We began with a 74-residue minibinder, three helices set against a DUF5318 family protein from Actinomycetota. Every structure and binding outcome here came from a model that predicts structures, and none was measured.

The target: MAVPRRSGVRGSIVRGTSGGGAARSSTSGPVTREPVADLSVPRSVVNFGLQRRAALHRLFNGGALSSDLCDADTYLLRAAKHHGESAGTPCPACRADGLVTVTYVYGDQLGPYSGRIRQTDELLAMSTQFGEFKVYVVEVCQRCSWNFLATTYVLGDGVPRRALPKSRDLLD

The starting design: QDYDEEEILLNIFALFEVLPKQAKSTSRFYDELIELARYALSRFLSNDFSPEIERRFFDLMKRYLDFLRLFAFR

Predicted structure:
């Protein structure tokens, strides 16, 4: 599919010609924001893989104690137990099965939902109901208490939605 | 809705505890810490919390200030 190149540095090229209404940026063609391509596509992705590898190297080479890295807070462990999703890989520190991820959402446009834990499959619906919000994916091992912020990203098209109702009136 | 305000702060505290104890001075971890600290402060100032939550907030902020000193000296 030919996509606008305006956001090409983020997955689509926003530069286009003005001729024939082929304006690729928001400055060409209709200035509507409603026809957004795919709200499930993460933006501003930060992957902490290098930092994760460095931490594990320090752990395995004696540069860090396991108590320095495997120190998940009690509330994080409870969140992992009740809301964790399988990470699909063993714990990188202790090799135990059952490494999970806990997904937190934050953003001014989330109103009362900011700071909550969500399942990964709930994020698409949220991206249609809110203009944008940030996602924090934390891996947690309930065996050894390894914990690490694996990635962060933004969802949503950046277009503010209408004022939010009270939290009990929002999607659950 | 108030049942979620303490849990929201506790979620932020959990994220603060997740960040590496040996954070790099130029790491994006510091940017994430600053952003989370802003959310924590905003929620703390906008609500009433138990003394236990207040103590955890101040303990966390003290540790965060120590990280900020390292960041400022980079």
């Amino acid at each position: 599919m030919a996509v606008p190149r305006r956001s090409g540095v983020r997955g689509s090229i926003v530069r286009g010609t003005s001729g024939g209404g082929a304006a690729r940026s928001s400055t060409s063609g209709p200035v509507t924001r409603e026809p957004v391509a795919d709200l499930s596509v993460p933006r501003s992705v930060v992957n902490f893989g290098l930092q994760r590898r460095a931490a594990l190297h320090r752990l395995f080479n004696g540069g860090a104690l396991s108590s320095d890295l495997c120190d998940a807070d009690t509330y994080l462990l409870r969140a992992a137990k009740h809301h964790g999703e399988s990470a699909g890989t063993p714990c990188p520190a202790c090799r135990a099965d059952g490494l999970v991820t806990v997904t937190y959402v934050y953003g001014d446009q989330l109103g009362p939902y900011s700071g909550r834990i969500r399942q990964t499959d709930e994020l698409l619906a949220m991206s249609t109901q809110f203009g944008e919000f940030k996602v924090y994916v934390v891996e947690v091992c309930q065996r050894c208490s390894w914990n690490f912020l694996a990635t962060t990203y933004v969802l949503g098209d950046g277009v503010p939605r209408r004022a939010l109702p009270k939290s009990r009136d929002l999607l659950d | 809705q108030d049942y979620d305000e303490e849990e929201i702060l506790l979620n932020i505290f959990a994220l603060f505890e997740v960040l590496p104890k040996q954070a790099k001075s130029t790491s994006r971890f510091y940017d994430e810490l600053i952003e989370l600290a802003r959310y924590a402060l905003s929620r703390f100032l906008s609500n009433d919390f138990s003394p236990e939550i207040e103590r955890r907030f101040f303990d966390l902020m003290k540790r965060y200030l120590d990280f900020l000193r390292l960041f400022a000296f980079r």

The binder's first helix made most of the contact. Its Asn11, Ala14, Leu15, Val18 and Leu19 lay across a largely hydrophobic patch formed by the target's strands and a neighboring helix. The second helix ran alongside, bringing Phe29, Glu32, Leu36 and Tyr39 to the interface, while the third reached the target's Asp73 and Tyr75 through Arg56. Each step was made on the best design so far, which I'll call the parent sequence, and judged against it.

## Step 1: Leu15Tyr and Phe29Gln

Leu15, on the first helix, sat among the target's Tyr104, Tyr106 and Tyr136. Phe29, on the second, rested against target Phe48 and Leu149. The calculation strongly disfavored this pair of substitutions, and the binder could no longer be placed reliably. Crowding at 15 or lost hydrophobic contact at 29 might have been responsible.

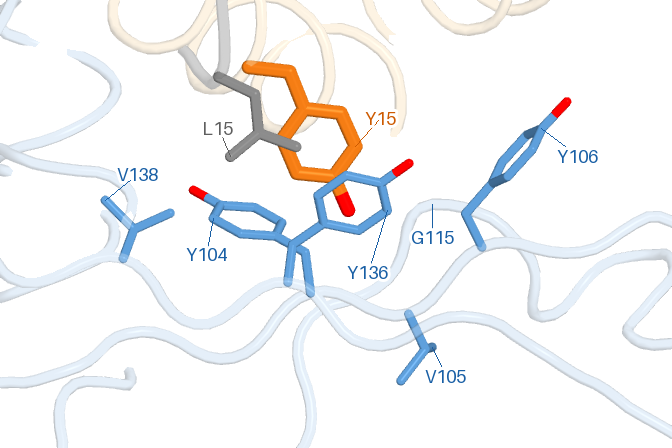
Leu15Tyr, with the old side chain in gray, the new in orange, and target residues including Tyr104, Tyr106 and Tyr136 in blue. These views use one predicted model apiece and draw its polar contacts as dashes; the description keeps to bonds found in a majority of the models.

## Step 2: Arg28His

Arg28, early in the second helix, leaned on the target's Val46. Histidine was neither favored nor disfavored, so the parent sequence stayed. The new side chain made no lasting contact, suggesting that the touch on Val46 was worth little.

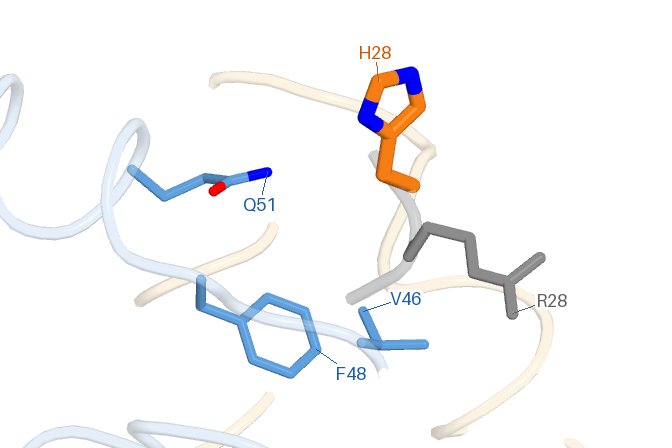
Arg28His beside target Val46, Phe48 and Gln51.

## Step 3: Leu10Gln, Lys21Arg and Tyr39Phe

On the first helix, Leu10 touched target Tyr75 and Lys21 formed a salt bridge with target Asp71. Tyr39 lay against target Tyr106 and Gly107, hydrogen bonding to the backbone of Gly107 and Asp108. The calculation was indifferent, and none of these was kept. Gln10 added a hydrogen bond to Tyr75, Arg21 preserved the bridge, and Phe39, lacking a hydroxyl, lost its hydrogen bonds but met target Tyr106, Ser114 and Gly115. These may have been roughly even trades.

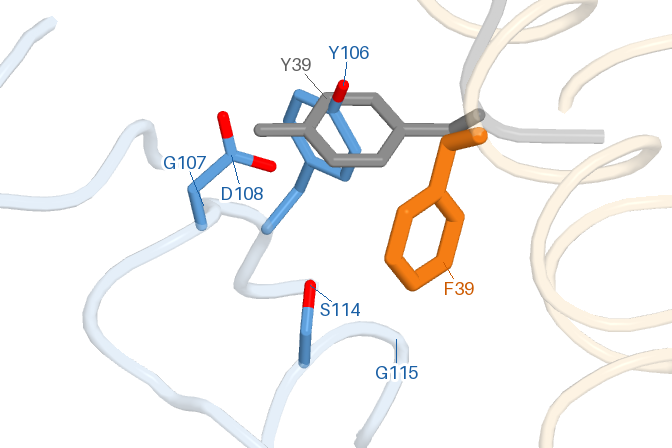
Tyr39Phe with target Tyr106, Gly107, Asp108, Ser114 and Gly115.

## Step 4: Arg43Met

Arg43, late in the second helix, only grazed a target loop at Gly111, Pro112 and Ser114. The variant came out level with the parent sequence and was set aside. Methionine settled against Ser114, and the binder's Lys21 drew against target Asp71, apparently to little effect.

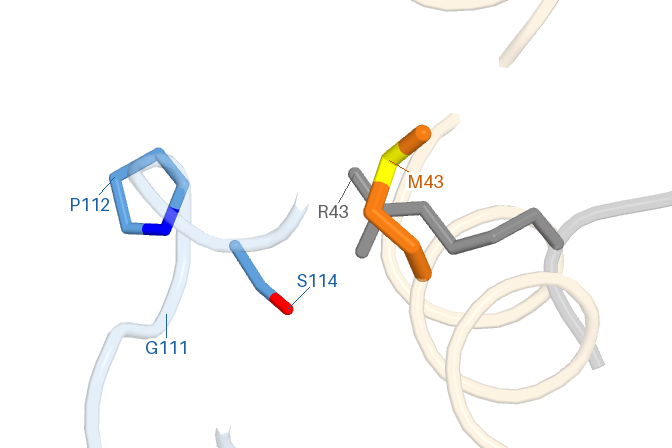
Arg43Met near target Gly111, Pro112 and Ser114.

## Step 5: Ala14Arg, Leu15Val and Leu36Tyr

Ala14 touched target Leu76, Leu15 occupied the target's tyrosine cluster, and Leu36 met that cluster's Tyr106 and Tyr136 from the second helix. Together the substitutions were disfavored, and no dependable binding arrangement emerged. Adding bulk and charge while shortening a central leucine plausibly spoiled the fit, though we can't single out one change.

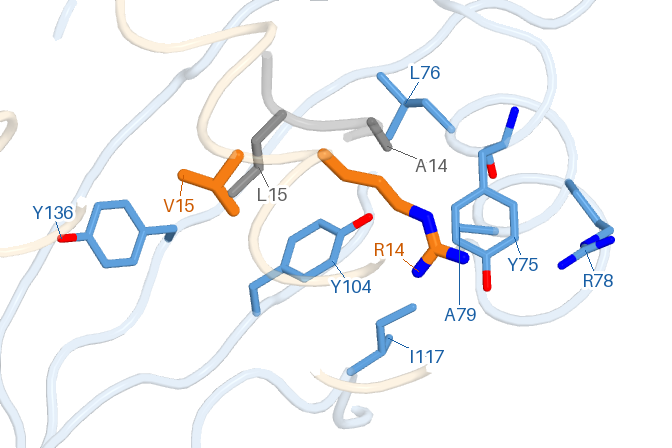
Ala14Arg and Leu15Val among target Tyr75, Leu76, Tyr104 and Tyr136.

## Step 6: Phe29Leu

Here we returned to Phe29, whose ring lay on the target's Phe48 and Leu149. Leucine was favored by the calculation and entered the parent sequence. It kept both partners, while the binder's Tyr39 gained contact with target Ser114, including a backbone hydrogen bond. Perhaps a smaller, still hydrophobic side chain let the second helix settle more comfortably.

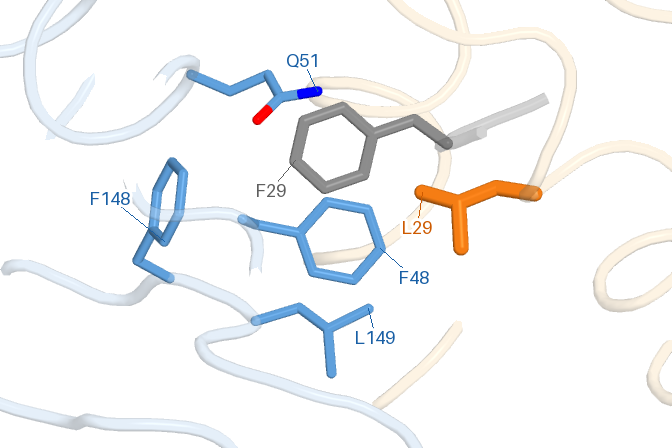
Phe29Leu with target Phe48, Gln51, Phe148 and Leu149.

## Step 7: Asn11Asp

Asn11 nestled against target Tyr104 and Ile117 and hydrogen bonded to the backbone of target Gly115. The calculation disfavored aspartate and left the binder's position uncertain. Notice that the shape hardly changed. The likely trouble was exchanging an amide, which can donate a hydrogen bond, for a charged group that cannot.

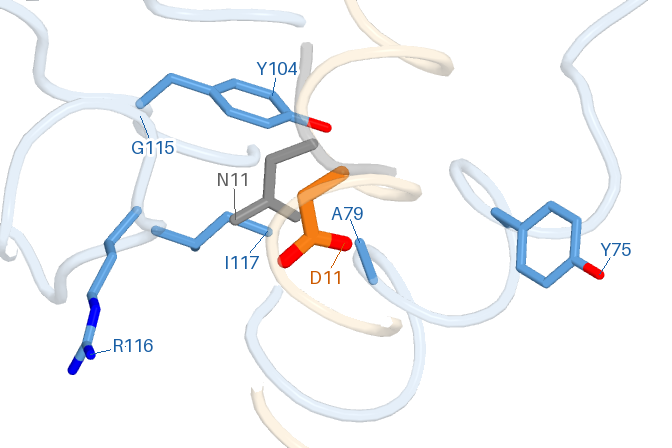
Asn11Asp near target Tyr104, Gly115 and Ile117.

## Step 8: Ile8Asn and Tyr39Arg

Ile8, early in the first helix, brushed target Pro112, Ser114 and Gly115. Tyr39 now lay on target Tyr106 and Ser114, bonded to the latter's backbone. This combination was disfavored. Yet Asn8 hydrogen bonded to target Arg116, and Arg39 met target Tyr106 and Gly107 and formed a salt bridge with Asp108. Those contacts didn't explain the result.

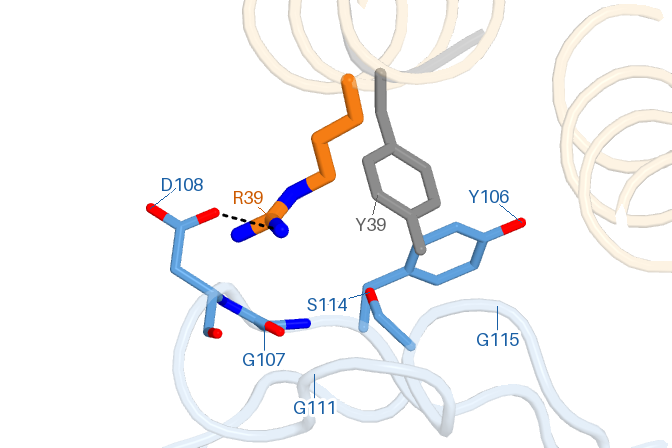
Tyr39Arg with target Tyr106, Gly107, Asp108 and Ser114.

## Step 9: Glu7Lys and Glu32Leu

Glu7, on the first helix, scarcely reached target His83, whereas Glu32 lay against target Lys134 and Tyr136, pairing its charge with the lysine. The calculation showed no preference, and the parent sequence stood. Lys7 skimmed target Tyr75, and Leu32 kept both neighbors. The binder's Glu35 took over the salt bridge and its Leu36 gained contact with Tyr136, which may have compensated.

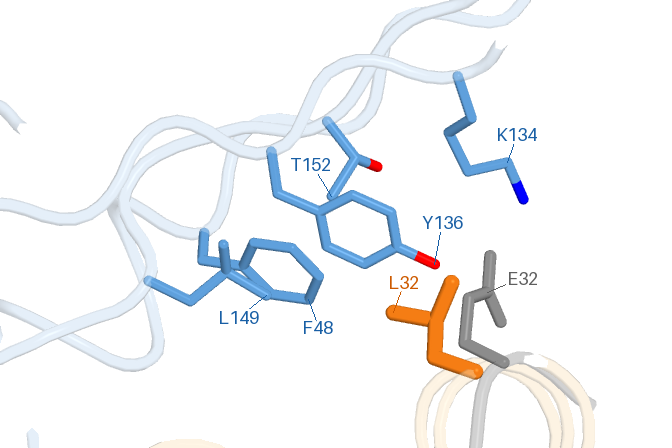
Glu32Leu beside target Lys134 and Tyr136.

## Step 10: Ile8Phe

This time Ile8, lightly touching the target loop around Ser114, changed alone. Phenylalanine was disfavored by the calculation. The ring found no stable partner, the binder's Tyr39 lost its bond to target Ser114, and its Glu32 no longer rested on target Tyr136. The extra bulk may have nudged the binder out of place.

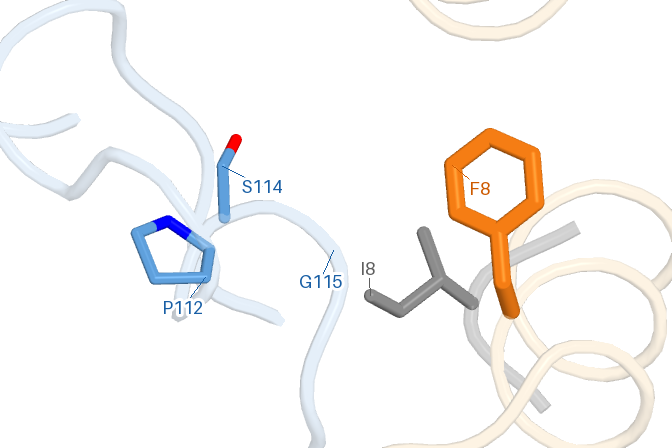
Ile8Phe near target Pro112, Ser114 and Gly115.

## Step 11: Val18Ala and Ser25Ala

Val18 fitted among the target's Val138, Asn147, Phe148 and Leu149, while Ser25, at the end of the same helix, just reached target Gln51. The calculation disfavored the two alanines and gave no trustworthy placement. I suspect that trimming valine left a hydrophobic gap, but that substitution wasn't tested alone.

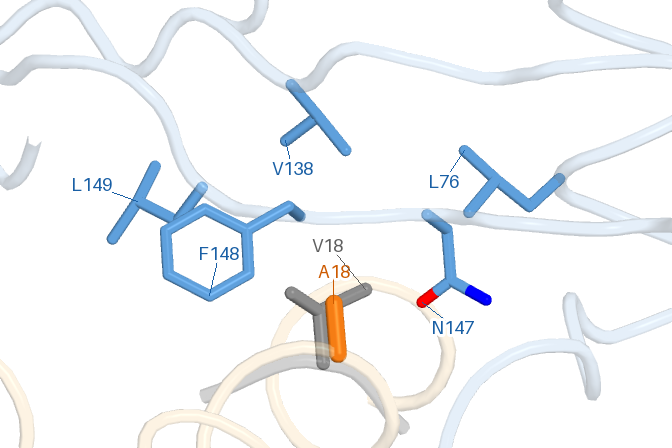
Val18Ala among target Val138, Asn147, Phe148 and Leu149.

## Step 12: Asn11Glu

Back at position 11, asparagine still met target Tyr104, Ile117 and the Gly115 backbone. Glutamate was disfavored, with the complex poorly defined. Acids of both lengths had now fared badly, which pointed to the charge or the missing donor more than to reach.

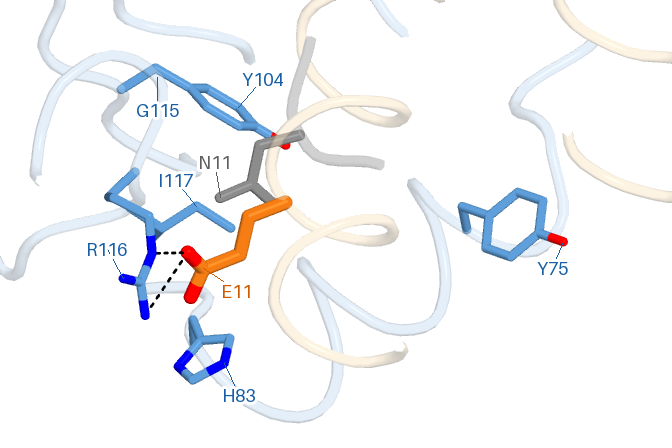
Asn11Glu with target Tyr104, Gly115, Arg116 and Ile117.

## Step 13: Ile8His

Next, histidine replaced Ile8 at its glancing contact with target Pro112, Ser114 and Gly115. The calculation disfavored it. His8 bonded to the Ser114 backbone and touched target Arg116. Meanwhile, the binder's Asn11 lost its Gly115 bond and traded its close fit against target Tyr104 for a hydrogen bond from its own backbone. Gains at the rim seemingly disturbed a more valuable neighbor.

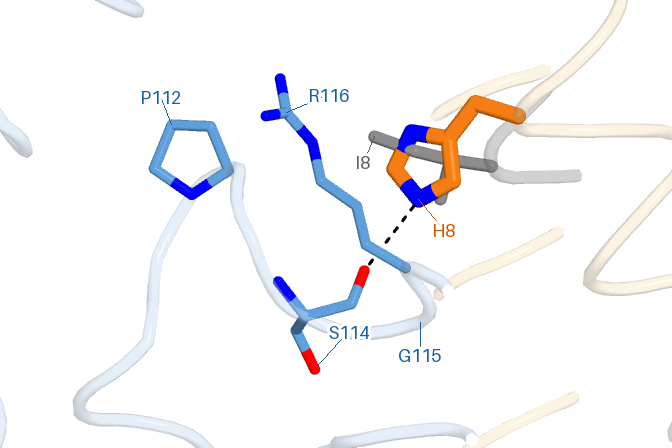
Ile8His beside target Pro112, Ser114, Gly115 and Arg116.

## Step 14: Leu19Glu

Leu19, on the first helix, rested on the target's Leu149. Glutamate was heavily disfavored, and no convincing complex was predicted. The leucine's contact had looked modest, but taking a carboxylate out of water and onto a hydrophobic surface was probably costly.

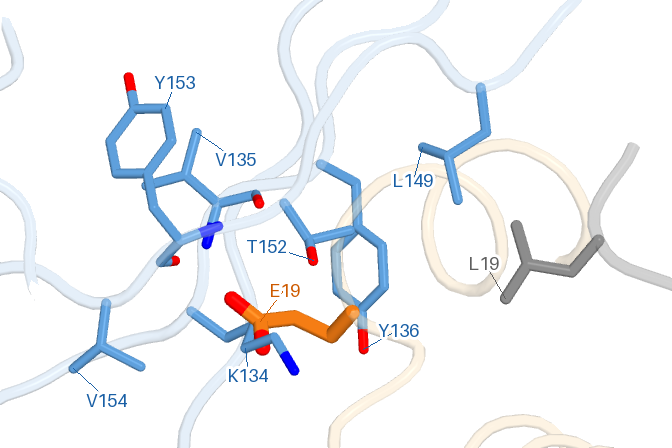
Leu19Glu laid onto the earlier design's pose, near target Lys134, Tyr136 and Leu149.

## Step 15: Ala14Gln and Tyr39Asp

Ala14 offered only a methyl group to target Leu76, and Tyr39 spanned target Tyr106 and Ser114. The calculation favored this pair, and both were carried forward. Gln14 reached across target Tyr75, Leu76 and Tyr104, hydrogen bonding to the last. Asp39 gave up Ser114 but stayed against Tyr106 and hydrogen bonded to it. Tyrosine hydroxyls make good polar partners, so either substitution could have helped.

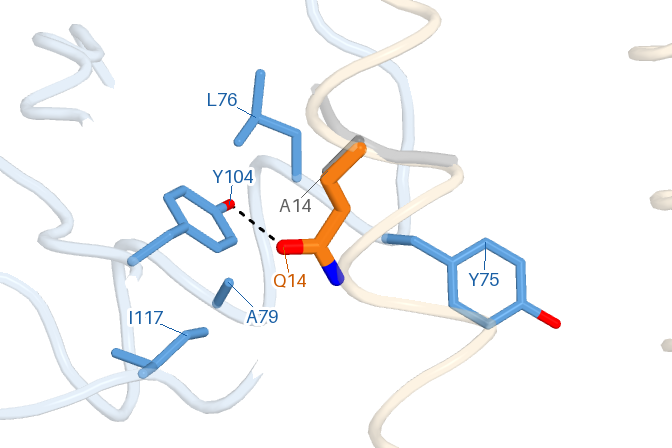
Ala14Gln among target Tyr75, Leu76 and Tyr104.

## Step 16: Glu32Asp

In the new parent sequence, Glu32 lay along target Lys134 and Tyr136, with a salt bridge to one and a hydrogen bond to the other. Aspartate was favored and kept. It preserved both bonds with a shorter side chain, possibly leaving less flexibility to lose on binding. Elsewhere, the binder's Glu17 gained a bond to the backbone of target Asp73, and its Ser25 lost one to target Gln51.

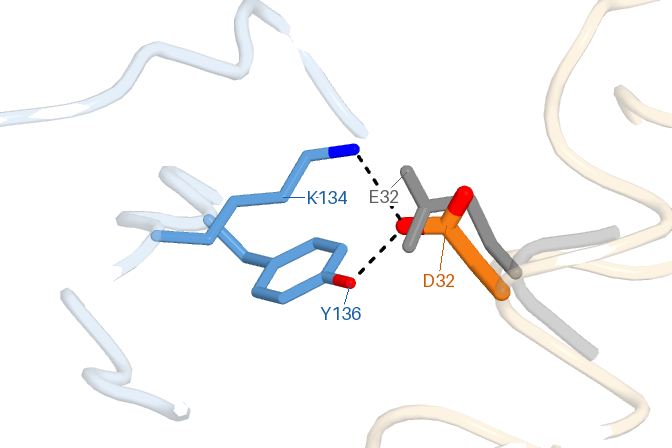
Glu32Asp with target Lys134 and Tyr136.

## Step 17: Glu5Arg, Pro20Ala and Ser46Asn

Glu5 and Pro20 on the first helix, and Ser46 on the second, had no persistent contact with the target. The trio was favored by the calculation and retained. The new residues made no lasting contact either, but the binder's Lys21 and Arg43 gained hydrogen bonds to the target backbone at Leu69 and Ser114, respectively. Its Glu17 let go of target Asp73, and its Gln14 sat less snugly on target Tyr104. Removing a proline may have relaxed the helix, though the contacts didn't settle the cause.

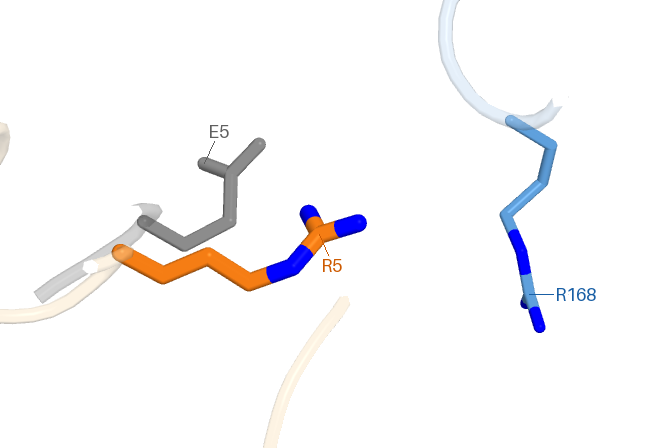
Glu5Arg with target Arg168.

## What this target wanted

That brought us to the best design, strongly favored by the calculation over the start and with a confidently predicted interface. It carried Glu5Arg, Ala14Gln, Pro20Ala, Phe29Leu, Glu32Asp, Tyr39Asp and Ser46Asn.

Its sequence: QDYDREEILLNIFQLFEVLAKQAKSTSRLYDDLIELARDALSRFLNNDFSPEIERRFFDLMKRYLDFLRLFAFR

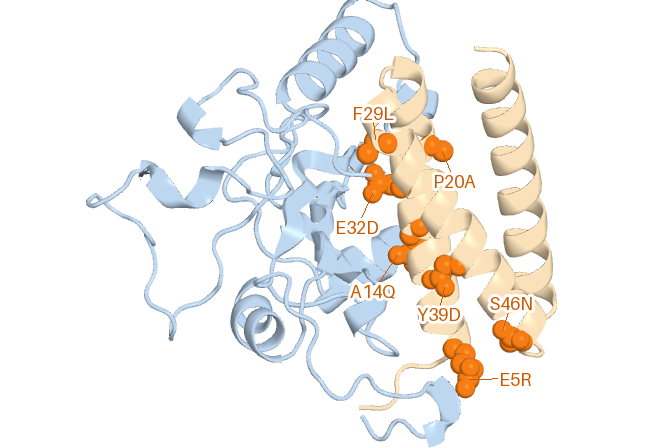
The whole final complex, with the target in pale blue, the binder in pale orange, and side chains that differ from the start as orange spheres.

So what should you take away? The predictions favored an aliphatic center on the binder: Leu15 and Leu36 against the target's tyrosines, and Val18, Leu19 and Leu29 around target Leu149. At 29, leucine was preferred to an aromatic ring.

Around that center they favored well-placed polar groups, namely the amide of Asn11 at the target's Gly115 backbone and the short acid of Asp32 at target Lys134 and Tyr136. The binder's Gln14 and Asp39, bonded to target tyrosines, were favored as a pair, and removing Pro20 only as part of a trio. Binder positions 28 and 43 tolerated the changes tried.

For predicted binding, the things to avoid were acids at binder positions 11 and 19 and rings in place of Ile8. Less certainly, since other substitutions came with them, so were replacing Leu15 and shrinking Val18. And an extra hydrogen bond at the rim was no guarantee that a design would be favored.